# An antibody interface on a putative pterin-4-alpha-carbinolamine dehydratase

The antibody Fv covered a largely helical surface on the putative pterin-4-alpha-carbinolamine dehydratase of Thermosynechococcus vestitus. Nonpolar side chains lay among charged and polar ones along the helices, bordered by a short loop and the C-terminal tail.

Target sequence: MAERLSPADIEAQLANLPGWKQVGDRLEQTFTFKDFLGSIAFVNRLVDPAEQAGHHPDLSISWNRVTVCLTTHDVGGITQKDIDLAKVISNLAVV

Starting design: VH: QVQLVQSGAEVKKPGASVKVSCKAFGYNLTDHLIHWVRQAPGQGLEWVGWIFPDVGMTNYAQKFQGRVTMTRDTSISTAYMELSRLRSDDTAVYYCARLDLQNPDRNIWGQGTMVTVSS VL: DIQMTQSPSSVSASVGDRVTIACRASESIIGYVNWYQQRPGKAPQLLIYAADDLVSGVPSRFSGSGSGTDFTLTINSLQPEDFATYYCQQYLGSGWTFGGGTKLEIK

The two are predicted to dock like this:
């Protein structure tokens, strides 16, 4: 079972997650692409990683922007699962 | 100097497995995806998949699903690709690469590892 | 998977010539195309990303263009070091695919 990270642990982890921020009980980043197809392609690249992790982000798509939000609902906060998936998602963004 | 150094050439029989190593120098292996790309003699490039060494997450091309396993040992800064149930058409040079499409100037390729599958 | 069809498969040209290499995707990839140069016995090297953006240090005689399904790599005023094999590659999909390559040979 994943354990809820302390505020200090979250702050330390965010130092290694450029562009991600904590918003309440969630990690959040917005990614920008050339157009809507780029946004959809990015979302599709997240499918296999999320399924493999057994952990799924909340996604909001607005034209060429995708906002990715990560939290662990079972514990009402941020866990290492959220941190690990955020790292993977950052590595799947393209210019 | 940032570098990826791969293990030496391998000769295998059909049905065997091969495990190719890719050691990172000059950067933290856990910071980037490692891609594997192969090239059969006289043929084009074929993407095999990637591993994210930090968490060990992988993504494989559909053609290789079920036969390829990518792993890593972060304590020695090394990524691995293992291909099982080898066939003669698996004969190829296998490259590892750090490919960062947000910062493409930082792309690094290993020197390649020739894997020959013959009876 | 998104298929990339590259043409021609080979071209003979002289130093100073202008060469154009074409790549067609099986479905729209917008502009998510890389172009690689590969010298014999060497790993590929990225020349162009995002269809038309040159990697730092790549000579300005290289250019990329296209959108949707049709893309080109153009080399103006070929130099001796440009005789190599060139590959396009899509990176829109979750899996990457390469074109079959274009071998550029000295005439």
């Amino acid at each position: 079972m994943a354990e809820r990270l302390s505020p200090a642990d979250i702050e330390a982890q965010l130092a290694n997650l450029p562009g991600w921020k904590q918003v309440g009980d969630r990690l959040e980043q917005t990614f920008t692409f050339k157009d809507f197809l780029g946004s959809i392609a990015f979302v599709n690249r997240l499918v296999d990683p999320a399924e493999q992790a057994g952990h799924h982000p909340d996604l909001s798509i607005s034209w060429n922007r995708v906002t990715v939000c990560l939290t662990t609902h079972d514990v009402g906060g941020i866990t290492q699962k959220d941190i690990d998936l955020a790292k993977v998602i950052s590595n799947l963004a393209v210019v | 100097q940032v570098q990826l150094v791969q293990s030496g050439a391998e000769v295998k029989k059909p049905g065997a497995s091969v495990k190719v190593s890719c050691k990172a120098f000059g950067y933290n292996l856990t910071d980037h995806l490692i891609h594997w790309v192969r090239q059969a003699p006289g043929q084009g490039l074929e993407w095999v998949g990637w591993i994210f060494p930090d968490v060990g997450m992988t993504n494989y091309a559909q053609k290789f699903q079920g036969r390829v396993t990518m792993t890593r040992d972060t304590s020695i800064s090394t990524a691995y690709m293992e291909l099982s149930r080898l066939r003669s058409d698996d004969t190829a040079v296998y490259y590892c690469a750090r490919l960062d499409l947000q910062n493409p100037d930082r792309n690094i390729w290993g020197q390649g590892t020739m894997v020959t599958v013959s009876s | 998977d998104i298929q990339m069809t590259q043409s021609p498969s080979s071209v003979s040209a002289s130093v100073g010539d202008r060469v154009t290499i074409a790549c067609r995707a099986s479905e729209s990839i917008i502009g998510y195309v890389n172009w690689y140069q590969q010298r014999p016995g060497k790993a590929p090297q990225l020349l162009i990303y995002a269809a038309d953006d040159l990697v730092s240090g790549v000579p300005s005689r290289f250019s990329g263009s296209g959108s949707g399904t049709d893309f080109t790599l153009t080399i103006n005023s070929l130099q001796p070091e440009d005789f190599a094999t060139y590959y396009c590659q899509q990176y829109l999909g979750s899996g990457w695919t390469f074109g079959g390559g274009t071998k550029l040979e000295i005439k």

All structures and effects on binding described here were computational predictions, not measurements. Residues are numbered sequentially along each chain.

At the outset, heavy-chain CDR-H2 lay across the helices bearing target Pro49 and Val88, while CDR-H3 reached target Ala93 and Val94 in the tail. The light chain met the stretch from target Asp35 to Arg45, as well as the tail. Each step was compared with the current lead, initially this starting design.

## The CDR3 loops and their surroundings

The first step, tryptophan in place of heavy-chain Leu101 and tyrosine in place of light-chain Ile30, was predicted to impair binding. The tryptophan still met target Val94, but the tyrosine kept only target Leu37, losing Asp35, and a light-chain backbone hydrogen bond to target Arg45 disappeared. The larger rings may have displaced their neighbours, and neither was kept.

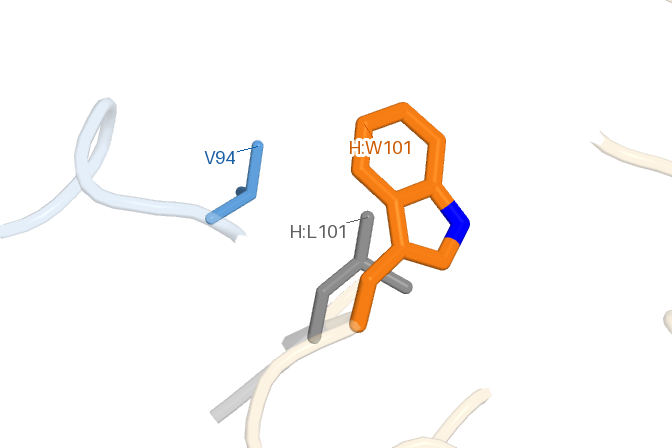
Tryptophan (orange) in place of heavy-chain Leu101 (gray), beside target Val94 (blue). Here and below, any dashes link polar atoms that lie close in one sampled model; the text follows the consensus of the predictions, so the two can differ.

Leucine in place of heavy-chain Asp100, with proline in place of light-chain Leu92, was predicted to stabilize the complex greatly, and both entered the current lead. Heavy-chain position 100 had no steady target contact before or after, while the proline gave up packing on target Ala41 and the bond to Arg45. Elsewhere, hydrogen bonds formed from the heavy-chain Leu33 backbone to target Asn91 and from light-chain Tyr32 to target Asp35. Removing a charge or stiffening a loop may have helped, but the contributions could not be separated.

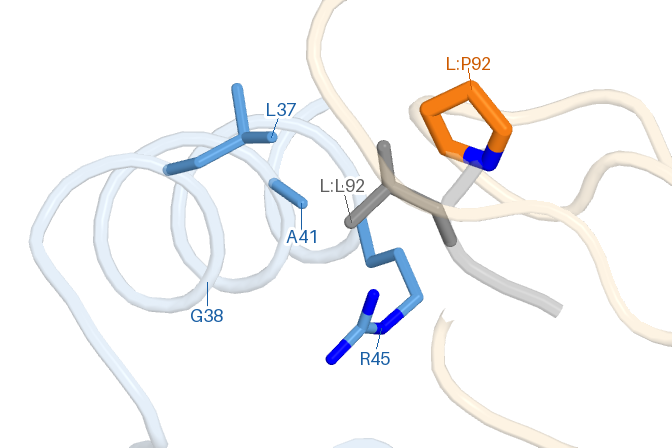
Proline in place of light-chain Leu92, with target Leu37, Gly38, Ala41 and Arg45.

## The helical face

Glycine in place of heavy-chain Phe52 weakened the modelled interaction and was discarded. The ring had rested against target Lys87, Val88 and Asn91, none of which glycine held. Heavy-chain Pro53 picked up some of this packing, apparently too little to replace a ring.

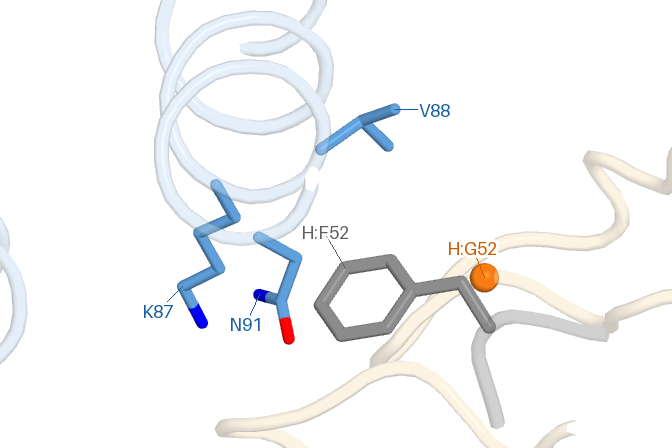
Glycine in place of heavy-chain Phe52, with target Lys87, Val88 and Asn91.

Glutamine in place of both heavy-chain Asp31 and light-chain Ile30 left predicted binding about the same, and neither was retained. The heavy-chain glutamine bonded through its backbone to target Asn91. The light-chain one exchanged packing against target Leu37 and Ile40 for a hydrogen bond to Asn44, so polar gains may have offset nonpolar losses.

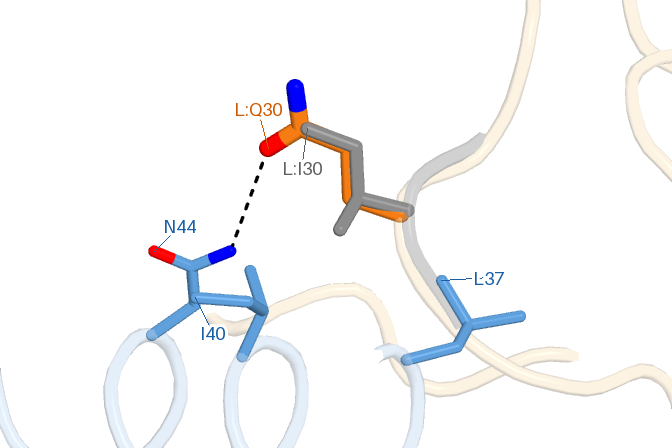
Glutamine in place of light-chain Ile30, with target Leu37, Ile40 and Asn44.

With isoleucine in place of heavy-chain Val55 and serine in place of light-chain Gly31, the modelled interaction grew slightly stronger, and both were carried forward. Isoleucine lay against target Asp84 as valine had, and serine remained at the fringe of target Leu37 and Ala41. The contacts did not explain the gain.

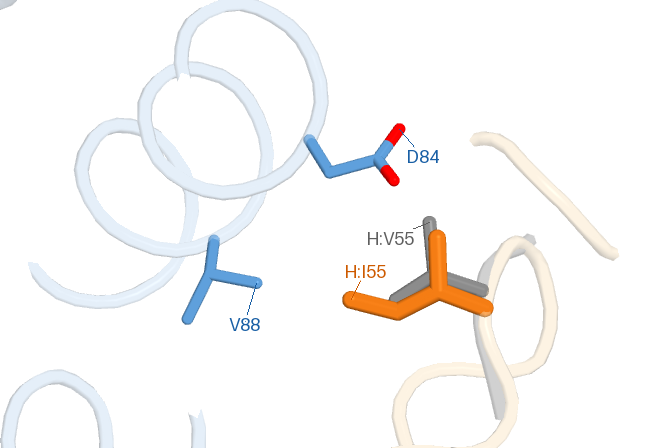
Isoleucine in place of heavy-chain Val55, with target Asp84 and Val88.

Glutamine in place of heavy-chain Met57 and isoleucine in place of light-chain Tyr91 had little predicted effect, so the current lead stood. Glutamine hydrogen-bonded to target Gln52 and the Pro49 backbone but left Val88, while isoleucine kept target Arg45 and lost Val94. The new bonds perhaps only repaid the lost packing.

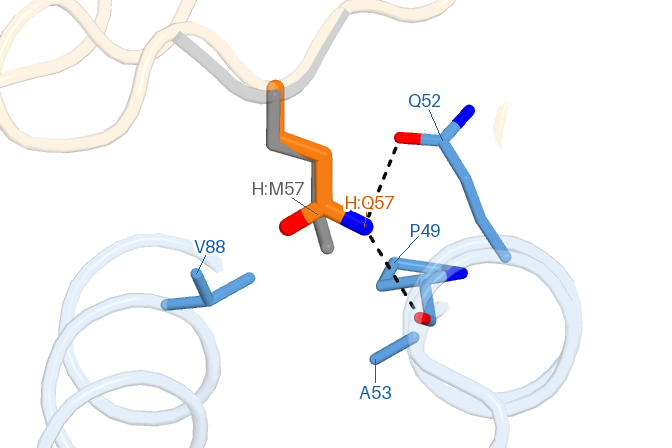
Glutamine in place of heavy-chain Met57, with target Pro49, Gln52, Ala53 and Val88.

## The short loop and the lysine contacts

Valine in place of heavy-chain Ile55, together with glutamate in place of light-chain Tyr32, was predicted to destabilize the complex severely and was rejected. The tyrosine had packed against target Lys34, Asp35, Leu37, Gly38 and Val95, hydrogen-bonding to Asp35 and the Gly38 backbone. Glutamate merely grazed the target. Since valine had served in earlier leads, the missing ring was the likelier cause.

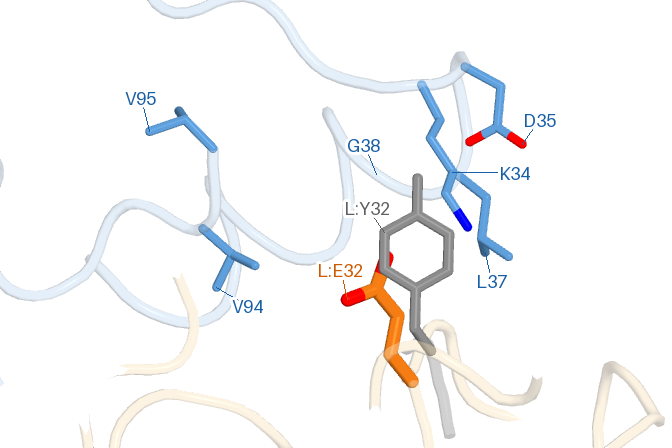
Glutamate in place of light-chain Tyr32, with target Lys34, Asp35, Leu37, Gly38, Val94 and Val95.

The next step, glutamine in place of heavy-chain Asp54 and tryptophan in place of light-chain Tyr32, was predicted to impair binding. The heavy-chain salt bridge to target Lys87 vanished. Tryptophan preserved contact with target Asp35 and Leu37 but not Lys34, Gly38 or Val95. Either loss could have mattered, and both mutations were dropped.

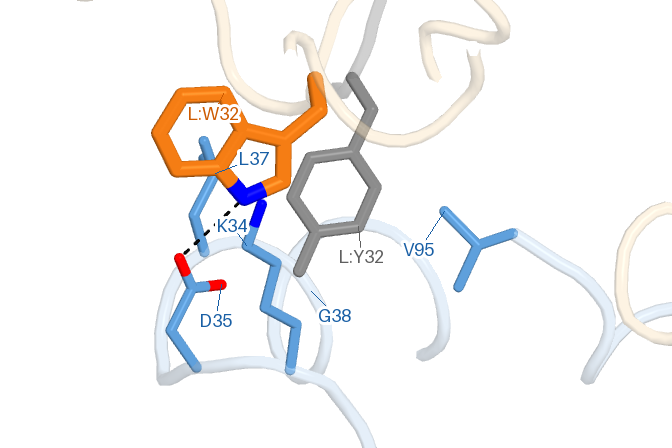
Tryptophan in place of light-chain Tyr32, with target Lys34, Asp35, Leu37, Gly38 and Val95.

Histidine in place of heavy-chain Phe52 and lysine in place of heavy-chain Gln102 left the modelled interaction essentially unchanged and were not adopted. Histidine maintained ring packing on target Lys87 and Val88 and added hydrogen bonds to Asn91 and the Lys87 backbone. Lysine lost glutamine's hold on target Ala93 and Val94. Set beside the glycine result, this suggested that a polar ring could also fill heavy-chain position 52.

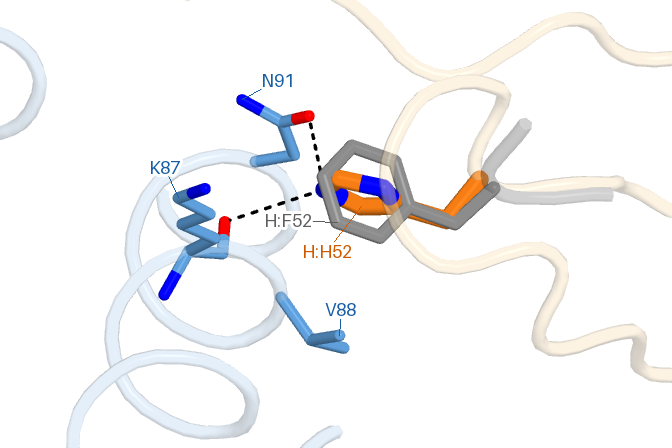
Histidine in place of heavy-chain Phe52, with target Lys87, Val88 and Asn91.

When glutamate in place of light-chain Tyr32 was paired with tyrosine in place of light-chain Gly93, the modelled interaction became far weaker. Glutamate bonded to the target Gly38 backbone but brought its negative charge near Asp35, and light-chain Asp53 lost its salt bridge to target Lys34. Repulsion probably compounded the lost ring packing, despite the new tyrosine reaching target Asn44. The pair was discarded.

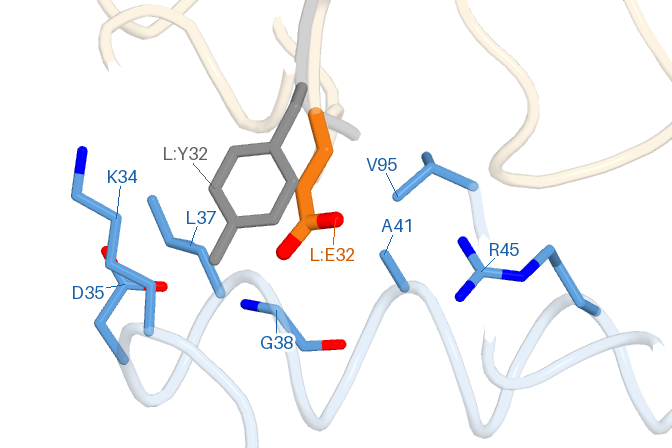
Glutamate in place of light-chain Tyr32, with target residues including Lys34, Asp35 and Gly38.

Arginine in place of heavy-chain Gln102 and glycine in place of light-chain Ser31 were predicted to be neutral together and were set aside. Arginine reproduced glutamine's bond to the target Ala93 backbone and its packing on Val94, without finding a salt bridge. Glycine, like serine, only skirted the target.

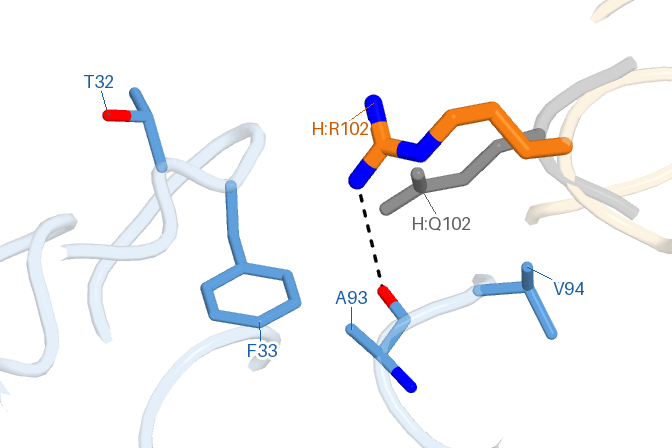
Arginine in place of heavy-chain Gln102, with target Thr32, Phe33, Ala93 and Val94.

Tyrosine in place of both heavy-chain Asp54 and light-chain Asp53 scarcely altered predicted binding, leaving the current lead intact. Their respective salt bridges to target Lys87 and Lys34 gave way to packing on the same lysines, with a hydrogen bond to Lys87. Lysine offers a hydrocarbon stem as well as a charge, which may explain why rings could substitute.

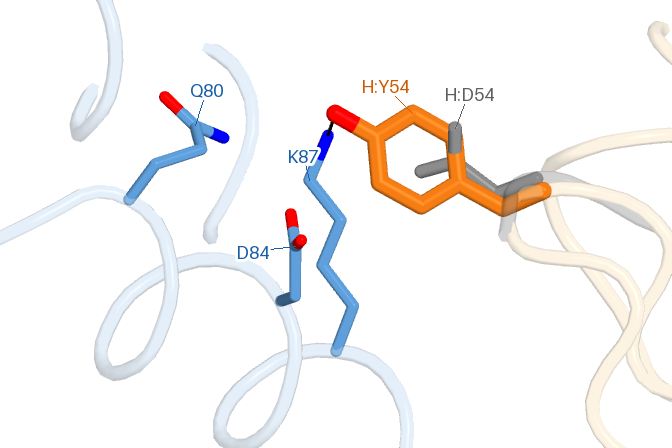
Tyrosine in place of heavy-chain Asp54, with target Gln80, Asp84 and Lys87.

## The C-terminal tail and the interface rim

Valine in place of light-chain Ser31 and phenylalanine in place of light-chain Tyr91 were predicted to destabilize the complex and were not kept. Phenylalanine still lay against target Arg45 and Val94, and valine hardly reached target Leu37. Nearby, light-chain Ile30 lost target Ile40, and light-chain Tyr32 switched a hydrogen bond from the backbone of target Gly38 to that of Lys34. CDR-L1 may have shifted, although the cause remained unclear.

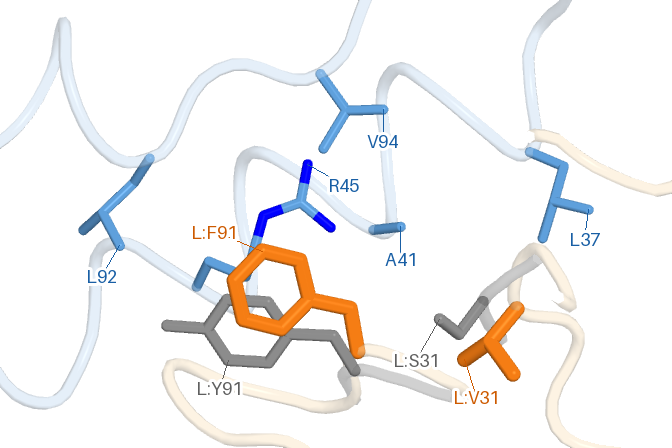
Phenylalanine in place of light-chain Tyr91 and valine in place of light-chain Ser31, with target Leu37, Ala41, Arg45, Leu92 and Val94.

With methionine in place of heavy-chain Leu101 and asparagine in place of light-chain Gly93, the modelled interaction held steady. Methionine, also nonpolar, retained target Val94 though not Val95, and asparagine stayed marginal to target Asn44, Arg45 and Asp48. Neither was carried forward.

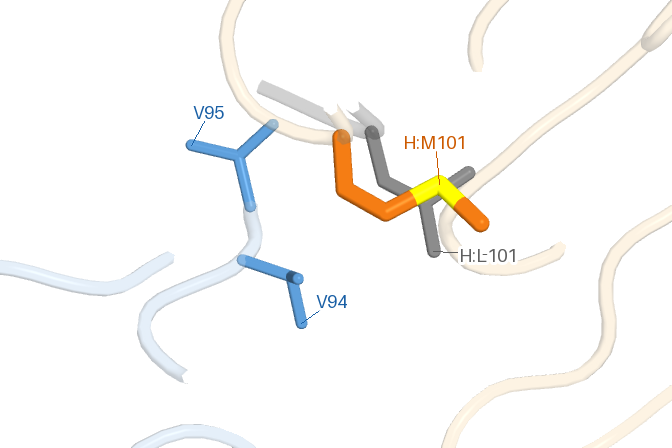
Methionine in place of heavy-chain Leu101, with target Val94 and Val95.

Asparagine in place of heavy-chain His32 and tyrosine in place of light-chain Gly93 made no appreciable difference to predicted binding and were left out. Both positions only brushed the target before and after. Tolerance of this tyrosine further implicated glutamate at light-chain position 32 in their earlier pairing.

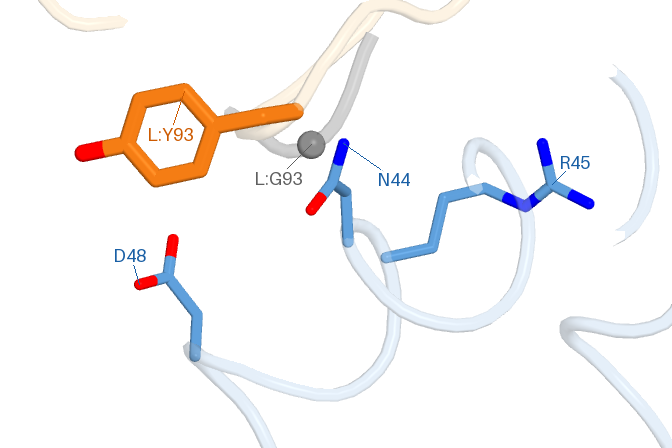
Tyrosine in place of light-chain Gly93, with target Asn44, Arg45 and Asp48.

Leucine in place of heavy-chain Thr30 was predicted neither to improve nor to impair binding and was not taken up. Neither residue engaged the target steadily, consistent with a position outside the interface.

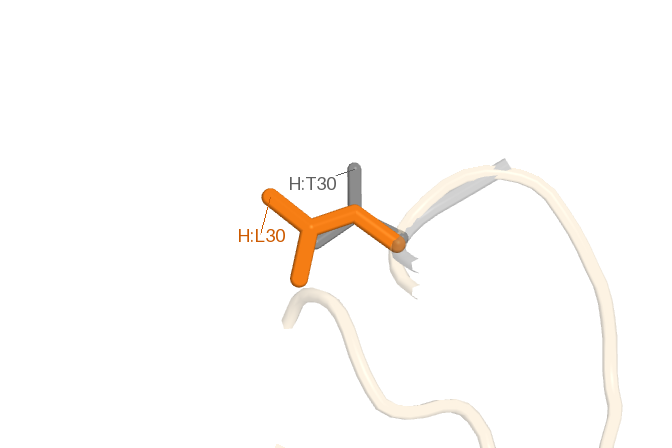
Leucine in place of heavy-chain Thr30, with no target residue near enough to draw.

Leucine in place of light-chain Ile29 and arginine in place of light-chain Tyr91 left the computed stability of the complex much as it was, and the current lead remained. Leucine stayed peripheral. Arginine hydrogen-bonded to the backbones of target Val94 and Val95 but approached target Arg45, where repulsion may have cancelled the benefit.

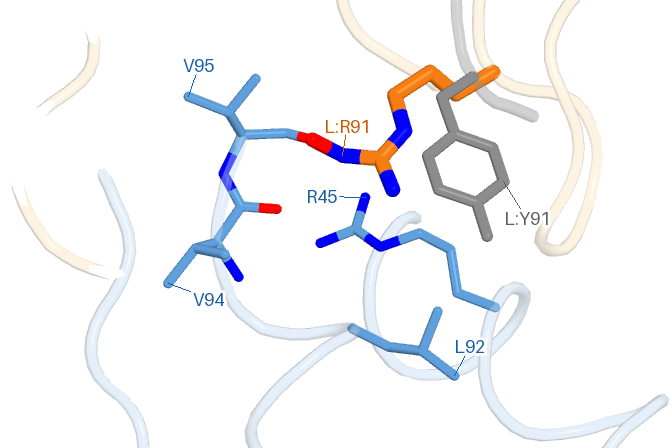
Arginine in place of light-chain Tyr91, with target Arg45, Leu92, Val94 and Val95.

Leucine in place of light-chain Trp96 was predicted to improve binding slightly and was retained. Neither side chain had lasting contact with the target. However, light-chain Ile30 gained target Ala41 and light-chain Tyr32 bonded to the target Lys34 backbone, while heavy-chain Leu101 lost target Val95. The smaller residue may have let the loops settle differently.

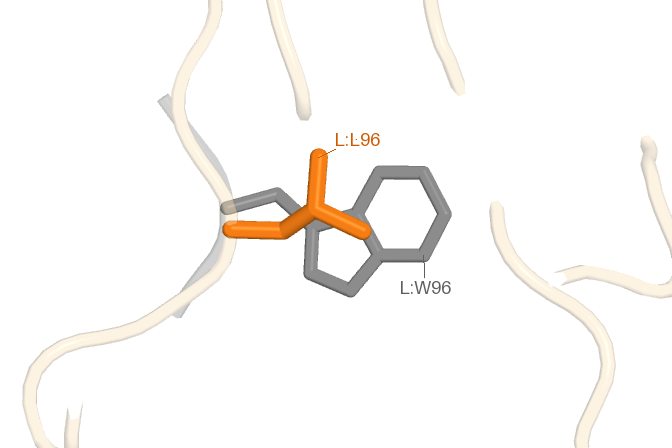
Leucine in place of light-chain Trp96, with no target residue near enough to draw.

## The interface as a whole

That step yielded the best design, with a confidently modelled interface and far better predicted binding than the start. It carried heavy-chain Ile55 and Leu100, the latter now packing against target Val94, and light-chain Ser31, Pro92 and Leu96.

Final design: VH: QVQLVQSGAEVKKPGASVKVSCKAFGYNLTDHLIHWVRQAPGQGLEWVGWIFPDIGMTNYAQKFQGRVTMTRDTSISTAYMELSRLRSDDTAVYYCARLLLQNPDRNIWGQGTMVTVSS VL: DIQMTQSPSSVSASVGDRVTIACRASESIISYVNWYQQRPGKAPQLLIYAADDLVSGVPSRFSGSGSGTDFTLTINSLQPEDFATYYCQQYPGSGLTFGGGTKLEIK

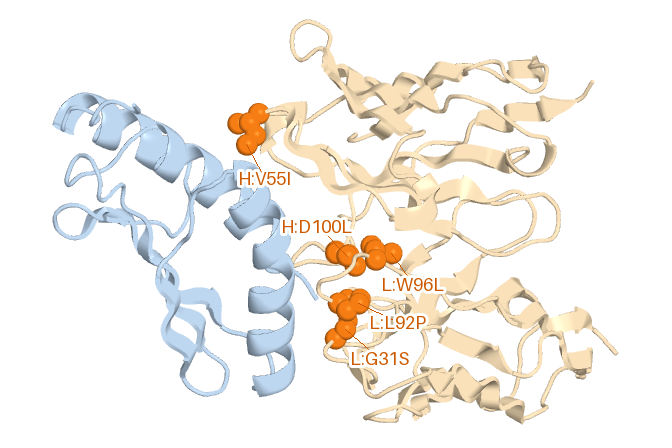
The final complex, with the target pale blue, the binder pale orange and side chains that differ from the start as orange spheres.

On the light chain, the predictions favored tyrosine at position 32, bridging the target's short loop and Val95 while hydrogen-bonding to Asp35. Light-chain Ile30 and Tyr91 supplied neighbouring packing, though both tolerated some substitutions. On the heavy chain, they favored a ring at position 52 against target Lys87 and Val88, with aliphatic residues at positions 100 and 101 near the tail. Heavy-chain position 54 and light-chain position 53 accepted either aspartate or tyrosine against the target's lysines.

The predictions argued against glutamate at light-chain position 32 and glycine at heavy-chain position 52. Paired mutations also cast doubt on tryptophan at light-chain position 32 and on large rings at heavy-chain position 101 and light-chain position 30. Extra hydrogen bonds did not reliably help. The favored designs preserved the aromatic contacts and varied the loop residues around them.